# Shaping a minibinder against a bacterial ester cyclase

Target, a bacterial ester cyclase: MKYQFKVLAIILLLASMMSSCSTEQKDISTGFKLQIEKYVEFWNTGQFDGINDILCEDFVLRMTPQFESEKGIDTFMENIINWRKAYPDFHIRMDEIIYSNNAAAARWTITATNTGSGSHPPTGKRIEVPGISIVHFADGKIKDEWIASNNYYWLKQLGFTLVSPSFEGE

Starting binder, 79 residues: MRLWATEDRYYARIRFKNEDQTLDYYLAADAETGELVHAEVRYSDGSKDVPPSSRAFAFSVIAEVALDEIRRYRDRRRR

This is the structural model for those sequences.
């Protein structure tokens, strides 16, 4: 009997902790969710209304491995415009997102068709490539994003194959 | 993958082809530290992209593999 009372008290304590944690987590994620939705819209439309309210002035986009980072809002806008020239229907679908106090981690899928010209003629081929990002927030804005995607899978979908050293014929 | 070295750098090239085009991914690492110091992709028309650019964002996984192979090659040569 005292035994069952102790178990019940533990269950009630855990439920209270979960409810409090869930409520506070939800409030944080609601604010960040709106900012991420606007950020993704910049990619999906190439329209940048309100971007200074969403991105930090010193925003940084990082890729792996540790290459030089793309810095600043103007560079970000130029890169999206150039990307959408080669892929006019470029679209990011958010598949899963996890929030913390000053960060979010997202699993996403890019779809696009290479119908426009970049540095090379268009292939006419469609891609569907998953990836992940870690986003950090500062002062209620997006401070930086770290991106990883499967660029081999992307190239394969454009019809490229890796050339064996023995067939390079050098 | 093709690997080579100069006195101050180790290099890798990874080549991709489709019917119409060739993409060559070039990476260079400092010979002393093994750190990445240059990366580019070269296209069939002789043009190139250097990170960070939107057209070069596809480097991430390819470059990690190439950098690991460069480091292994460097270790073998430093015996």
């Amino acid at each position: 009997m005292k035994y069952q009372f102790k178990v019940l008290a533990i269950i009630l304590l855990l439920a209270s902790m979960m409810s409090s944690c869930s409520t506070e987590q939800k409030d944080i994620s609601t604010g960040f969710k709106l900012q991420i939705e606007k950020y993704v819209e910049f990619w999906n439309t190439g329209q940048f209304d309100g971007i200074n309210d969403i991105l930090c002035e010193d925003f940084v986009l990082r890729m792996t491995p540790q290459f030089e980072s793309e810095k600043g809002i103007d560079t970000f806008m130029e890169n999206i415009i150039n990307w959408r020239k080669a892929y006019p229907d470029f679209h990011i679908r958010m598949d899963e997102i996890i929030y913390s106090n000053n960060a979010a981690a997202a699993r996403w899928t890019i779809t696009a068709t290479n119908t426009g010209s970049g540095s090379h003629p268009p292939t006419g081929k469609r891609i569907e490539v998953p990836g992940i990002s870690i986003v950090h927030f500062a002062d209620g804005k997006i401070k930086d994003e770290w991106i990883a995607s499967n660029n081999y899978y992307w190239l394969k979908q454009l019809g490229f194959t890796l050339v064996s050293p023995s067939f390079e014929g050098e | 993958m093709r690997l080579w070295a100069t006195e101050d750098r180790y290099y890798a090239r990874i080549r991709f082809k489709n019917e119409d085009q060739t993409l060559d991914y070039y990476l260079a690492a400092d010979a002393e530290t093994g750190e990445l110091v240059h990366a580019e992709v070269r296209y069939s028309d002789g043009s190139k992209d250097v990170p960070p650019s939107s057209r070069a964002f596809a480097f991430s996984v390819i470059a990690e593999v190439a950098l690991d192979e460069i480091r292994r090659y460097r270790d073998r040569r430093r015996r």

The binder presents a sheet and a helix. Its strand 2 pairs with the target backbone at T161 and V163, beside a hydrophobic patch formed by target Y152, L155, F160 and L162. Its helix begins near target M63, W83 and N151. Two target loops complete the site, one carrying F67 and E68, the other S119 and H120.

All structures and binding effects here are computed predictions, with no experiments behind them. Each trial changes binder residues in the parent, the best design so far.

## The binder's sheet and helix

Trial 1 makes Y43N on strand 4, where tyrosine lies against target S119 and H120. Predicted binding is about the same, and the parent stays. Asparagine only grazes those residues and the binder shifts, so the ring seems to add little in this pose.

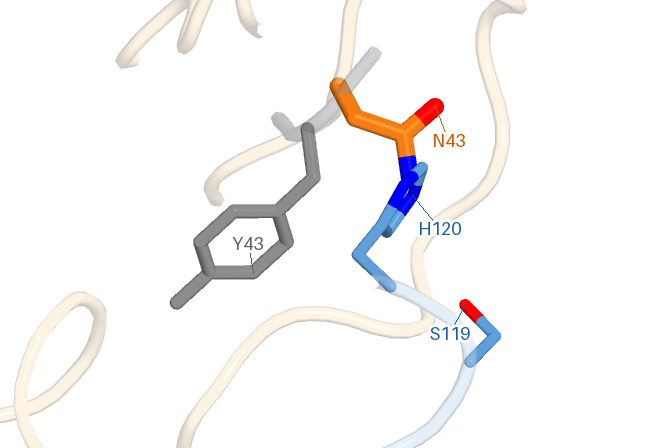
Y43N beside target S119 and H120, with the old side chain gray, the new one orange and target residues blue. The close-ups each come from a single predicted structure, whose polar contacts are dashed; the text follows the consensus of the predictions, so the two can differ.

Trial 2 combines Y25F/L36P/F59Y. Binder Y25, on strand 3, touches target L155; loop residue L36 meets target F67; and the backbone of helix residue F59 hydrogen-bonds to target N151. The design is predicted to bind far more tightly and becomes the parent.

F25 keeps its contact, P36 has no stable partner, and Y59 only brushes target Q66. The binder resettles, bringing its P52 onto target W83, its V61 onto target L155 and its S47 into a hydrogen bond with target S119. Removing a hydroxyl may suit the leucine contact, and proline may stiffen the loop, but no single change can be credited.

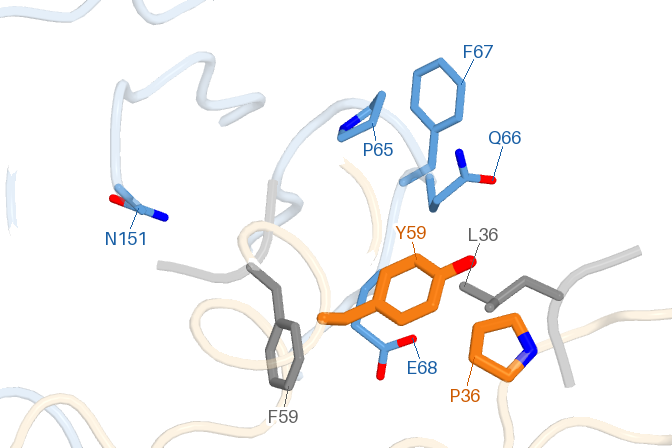
F59Y and L36P with target P65, Q66, F67, E68 and N151.

Trial 3 makes E64N in the helix, where glutamate lightly touches target Y152. It comes out behind in the prediction and is dropped. Asparagine finds no lasting contact, and binder P52 leaves target W83. Asparagine favors helices less than glutamate does, which may matter more than the faint contact lost.

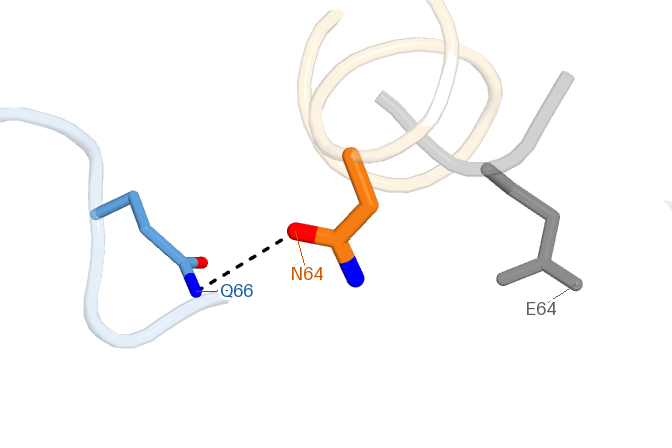
E64N near target Q66, with the old binder laid onto the new pose.

Trial 4 tries F16L/S60T/A63L. Binder F16, on strand 2, sits in the hydrophobic patch; in the helix, S60 hydrogen-bonds to target N151 and A63 skims target P65. Predicted binding is much weaker, so the parent stands. L16 touches the same residues as before, T60 keeps the bond and adds target M63, and L63 has no firm contact. The pose shifts, separating binder F25 from target L155. Leucine may fill the patch less well than a ring, though the bulkier helix residues could equally be responsible.

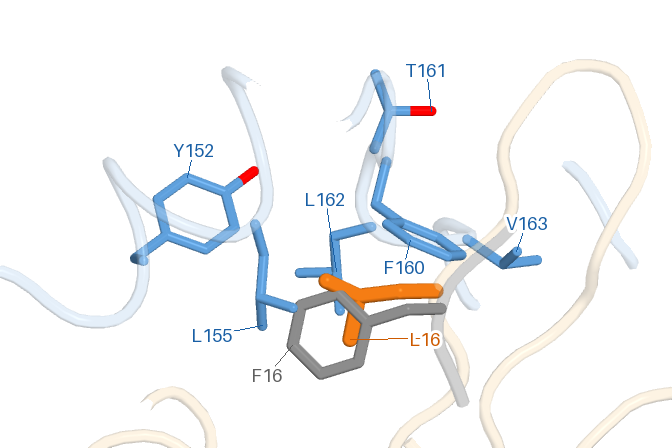
F16L among target Y152, L155, F160 and L162.

## The loop after strand 2 and the helix face

Trial 5 makes Q21N in the loop after strand 2. The glutamine hydrogen-bonds to the backbone of target P121 and rests on target F160. This design comes out ahead in the prediction and is carried forward. Asparagine keeps the F160 contact without that bond, while binder F57 gains target L155. The shorter amide may let the hydrophobic surfaces settle together, outweighing a lost hydrogen bond.

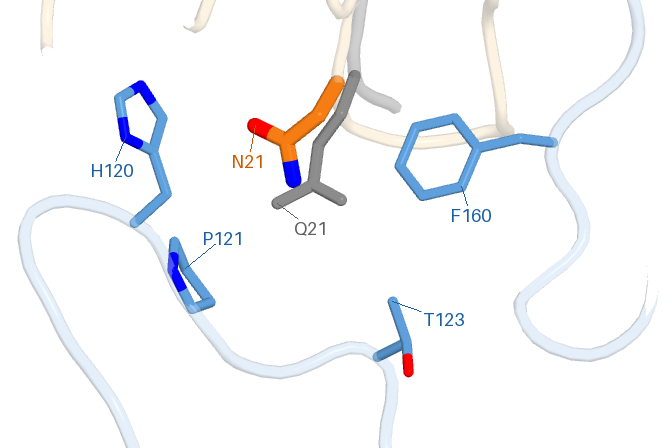
Q21N with target H120, P121, T123 and F160.

Trial 6 alters the helix with Y59V/E64D/R77H. Binder Y59 grazes target P65 and Q66, E64 has no stable partner, and R77 brushes target E170. The variant falls far behind in the prediction and is discarded. V59 contacts target T64, F67 and E68, D64 skims target Q66, and H77 holds nothing. As the pose shifts, binder D45 and D49 lose hydrogen bonds to target H120 and S119. Valine and aspartate are both poor helix formers, so the new contacts may come with a less stable helix.

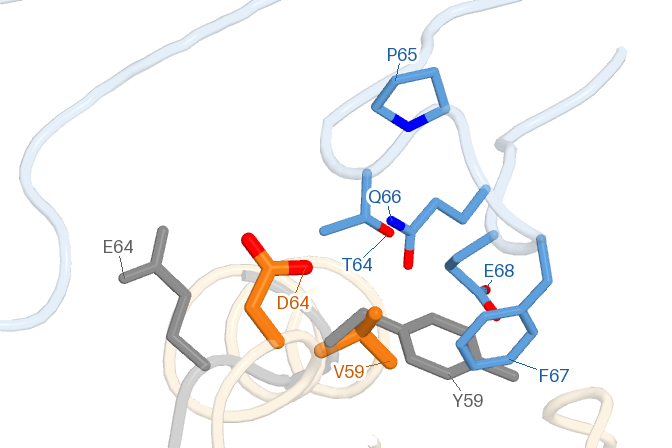
Y59V and E64D beside target T64 through E68.

Trial 7 makes K17R/N18G at the end of strand 2. Binder K17 pairs with the backbone of target T161 and touches target V163, while N18 lies against target G159 and F160. The pair is predicted to bind more tightly, giving a new parent. Arginine preserves lysine's contacts, and glycine touches its neighbors only lightly. The contacts do not explain the gain; glycine's backbone freedom may ease the turn out of the strand, but neither change is tested alone.

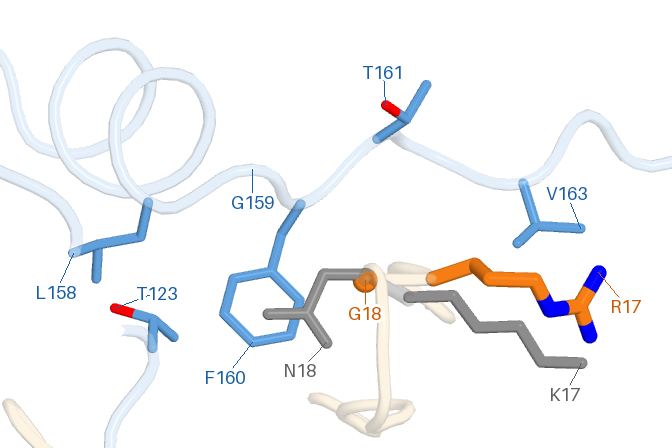
K17R and N18G along target G159, F160, T161 and V163.

Trial 8 introduces N21Q/A56L. In this parent, binder N21 touches target H120, and helix residue A56 sits against target M63. The design is predicted to bind much more weakly and is not kept. Q21 moves to target F160 and L56 to target F67, and the shifted binder loses hydrogen bonds to target S119 and H120. Leucine may be too large for alanine's place, and trial 5 already favors asparagine at 21.

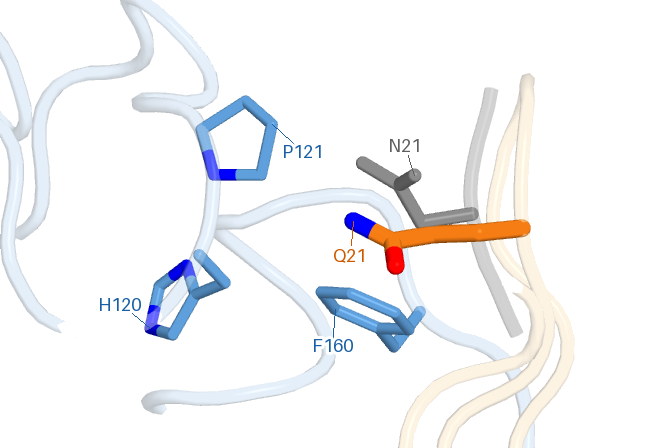
N21Q with target H120, P121 and F160.

## The helix and the surrounding loops

Trial 9 makes S60G, replacing the helix serine that hydrogen-bonds to target N151. The prediction puts it far behind the parent, which stays. Glycine only grazes target P65 and N151, and binder D49 loses a hydrogen bond to target S119. The likely costs are the missing hydroxyl and a more flexible helix.

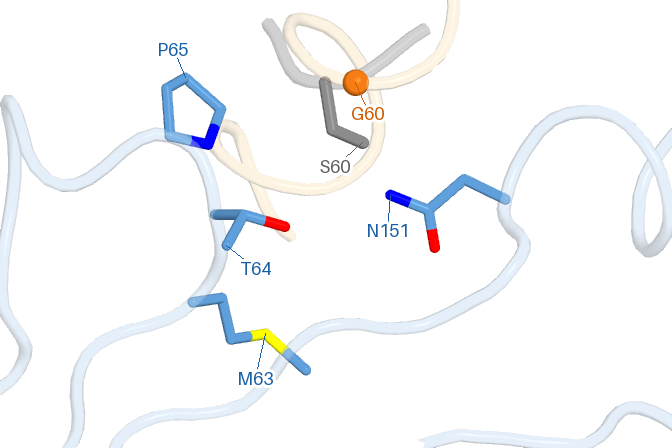
S60G among target M63, T64, P65 and N151.

Trial 10 combines S53A/S60G/E64N. Binder S53, in the loop before the helix, has no lasting contact; S60 bonds to target N151; and E64 now rests on target Y152. Predicted binding is far weaker, and the set is dropped. A53 reaches target N79 in a shifted pose, while G60 and N64 make only glancing contacts. Both helix changes have lost on their own, so they probably account for this result.

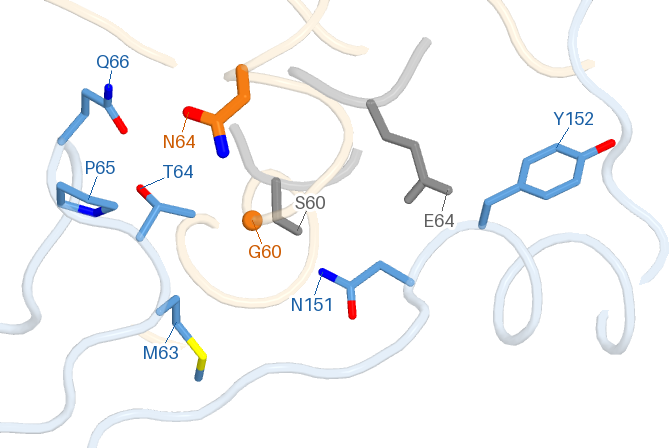
S60G and E64N with target T64, N151 and Y152.

Trial 11 makes G34V/S53A at two loop positions without stable target contacts. It comes out far behind in the prediction and is set aside. V34 still has no partner and A53 gains target W83, but binder N21, D45 and D49 lose contacts with target H120 and S119. Glycine 34 may permit a backbone shape that valine resists, affecting the interface through the fold.

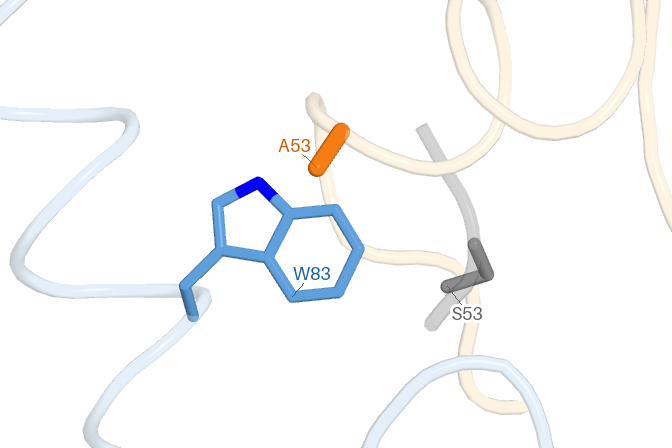
S53A near target W83, with the old binder laid onto the new pose.

Trial 12 tries S44E/S53A, again at loop positions that do not steadily touch the target. Predicted binding is essentially unchanged, and the parent is retained. Neither new residue finds a partner, and binder D49 loses a hydrogen bond to target S119. S53A thus looks tolerable, which points toward G34V as the likelier problem in trial 11.

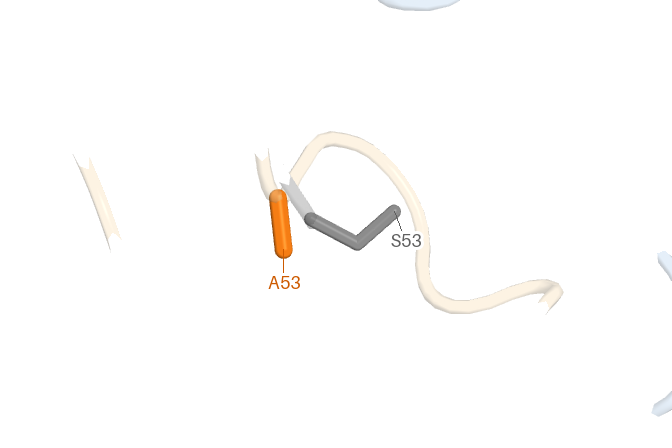
S53A, with no target residue close enough to be drawn.

Trial 13 pairs Y43T/E64N, whose original side chains lie against target H120 and Y152, respectively. The variant is predicted to bind far more weakly and is discarded. T43 still touches target H120, but binder N21 and D45 let go of it, and N64 only brushes target N150 and Y152. Since position 43 tolerated a smaller residue in an earlier parent, E64N is the stronger suspect.

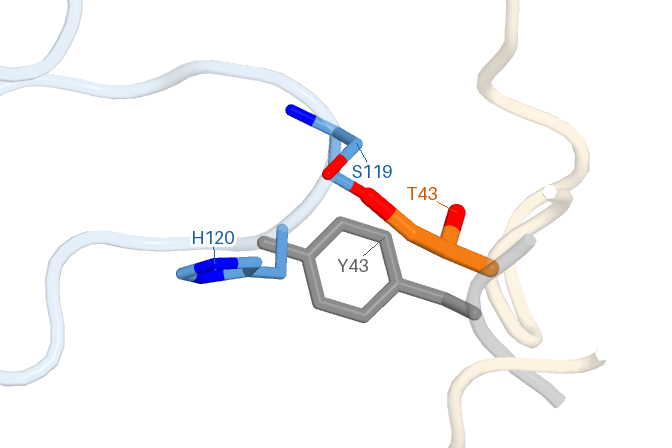
Y43T beside target S119 and H120.

Trial 14 makes E64N alone, in a parent whose glutamate rests on target Y152. It lands far behind in the prediction, a larger loss than in trial 3, and the parent stays. N64 has no stable contact, binder V65 also leaves target Y152, and binder R55 loses its salt bridge to target E68. Glutamate probably supports the shape and placement of the helix. This change alone could explain trial 13.

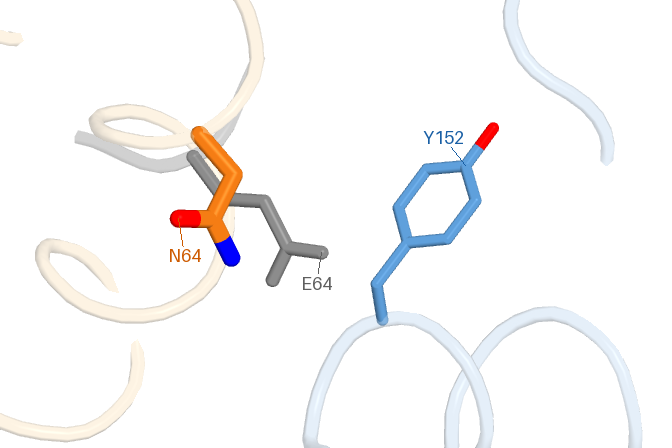
E64N next to target Y152.

Trial 15 combines Y10A/N21Q/S53A. Binder N21 touches target H120, while Y10, on strand 2, and S53 have no regular target partner. Much weaker binding is predicted, so none is kept. Neither alanine engages the target, Q21 switches to target F160, and binder A56 leaves target M63. The longer amide may contribute, as may losing an aromatic ring that could support the binder's fold.

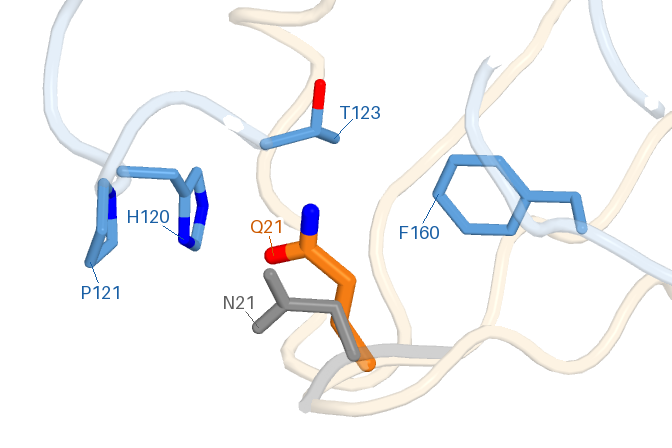
N21Q among target H120, P121, T123 and F160.

## The start of the helix, opposite target E68

Trial 16 makes R55A, replacing an arginine that lies along target E68 and forms a salt bridge with it. The design comes out far behind in the prediction and is dropped. Alanine holds no contact, and binder N21, D45 and D49 lose interactions with target H120 and S119. The charge pair likely helps position the binder between the two target loops.

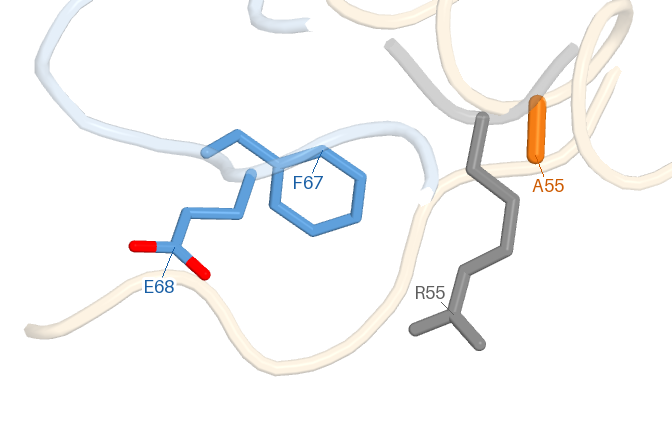
R55A near target F67 and E68.

Trial 17 makes R55S, replacing the same partner of target E68 with a small polar residue. It too is predicted to bind much more weakly, leaving the parent in place. Serine only skims target W83 and S119, the pose shifts, and the same loop interactions disappear. A hydroxyl apparently cannot substitute for arginine's reach and charge.

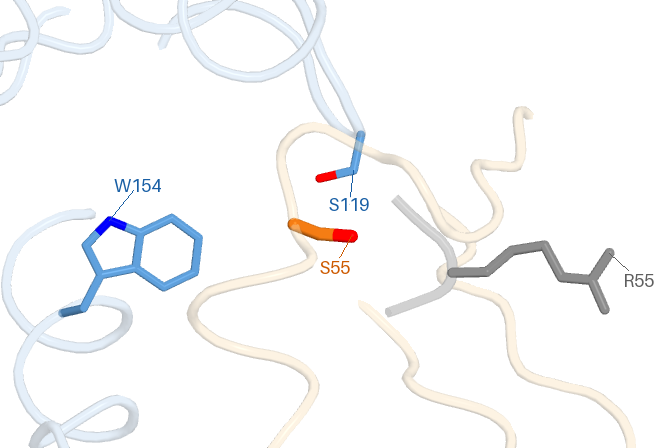
R55S with target S119 and W154, with the old binder laid onto the new pose.

## The whole interface

The best design is that of trial 7. It carries K17R/N18G/Q21N/Y25F/L36P/F59Y, has a confidently modelled interface, and is predicted to bind far more tightly than the start.

Final binder: MRLWATEDRYYARIRFRGEDNTLDFYLAADAETGEPVHAEVRYSDGSKDVPPSSRAFAYSVIAEVALDEIRRYRDRRRR

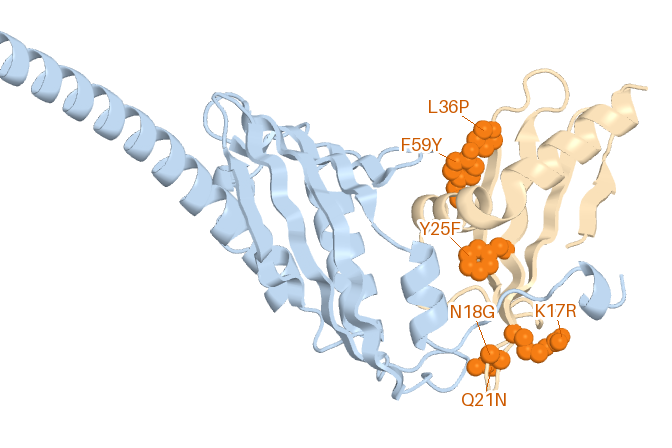
The final complex, with the target pale blue, the binder pale orange and side chains that differ from the start as orange spheres.

The predictions favor a binder whose residues 15 and 17 pair with the backbone of target V163 and T161. Beside them, hydrophobic binder residues F16, L23, F25, F57, V61 and V65 cover the patch around target Y152, L155 and F160, although their individual contributions are untested. In the adjoining loop, the shorter amide is favored at 21, and glycine at 18 does well together with arginine at 17.

The clearest predicted needs lie on the binder's helix: a long, positive side chain at 55 for target E68, a small hydrogen-bonding one at 60 for target N151, and glutamate rather than asparagine at 64, by target Y152. Hydrogen bonds from binder D45 and D49 to target H120 and S119 also look worth preserving, since many designs with weaker predicted binding lose them.

The predictions argue against shortening R55 or putting glycine at 60 or asparagine at 64. Less certainly, because these changes come only in combinations, they discourage added bulk at binder positions 56 and 63, valine at 34 or 59, and removing the rings at 10 and 16.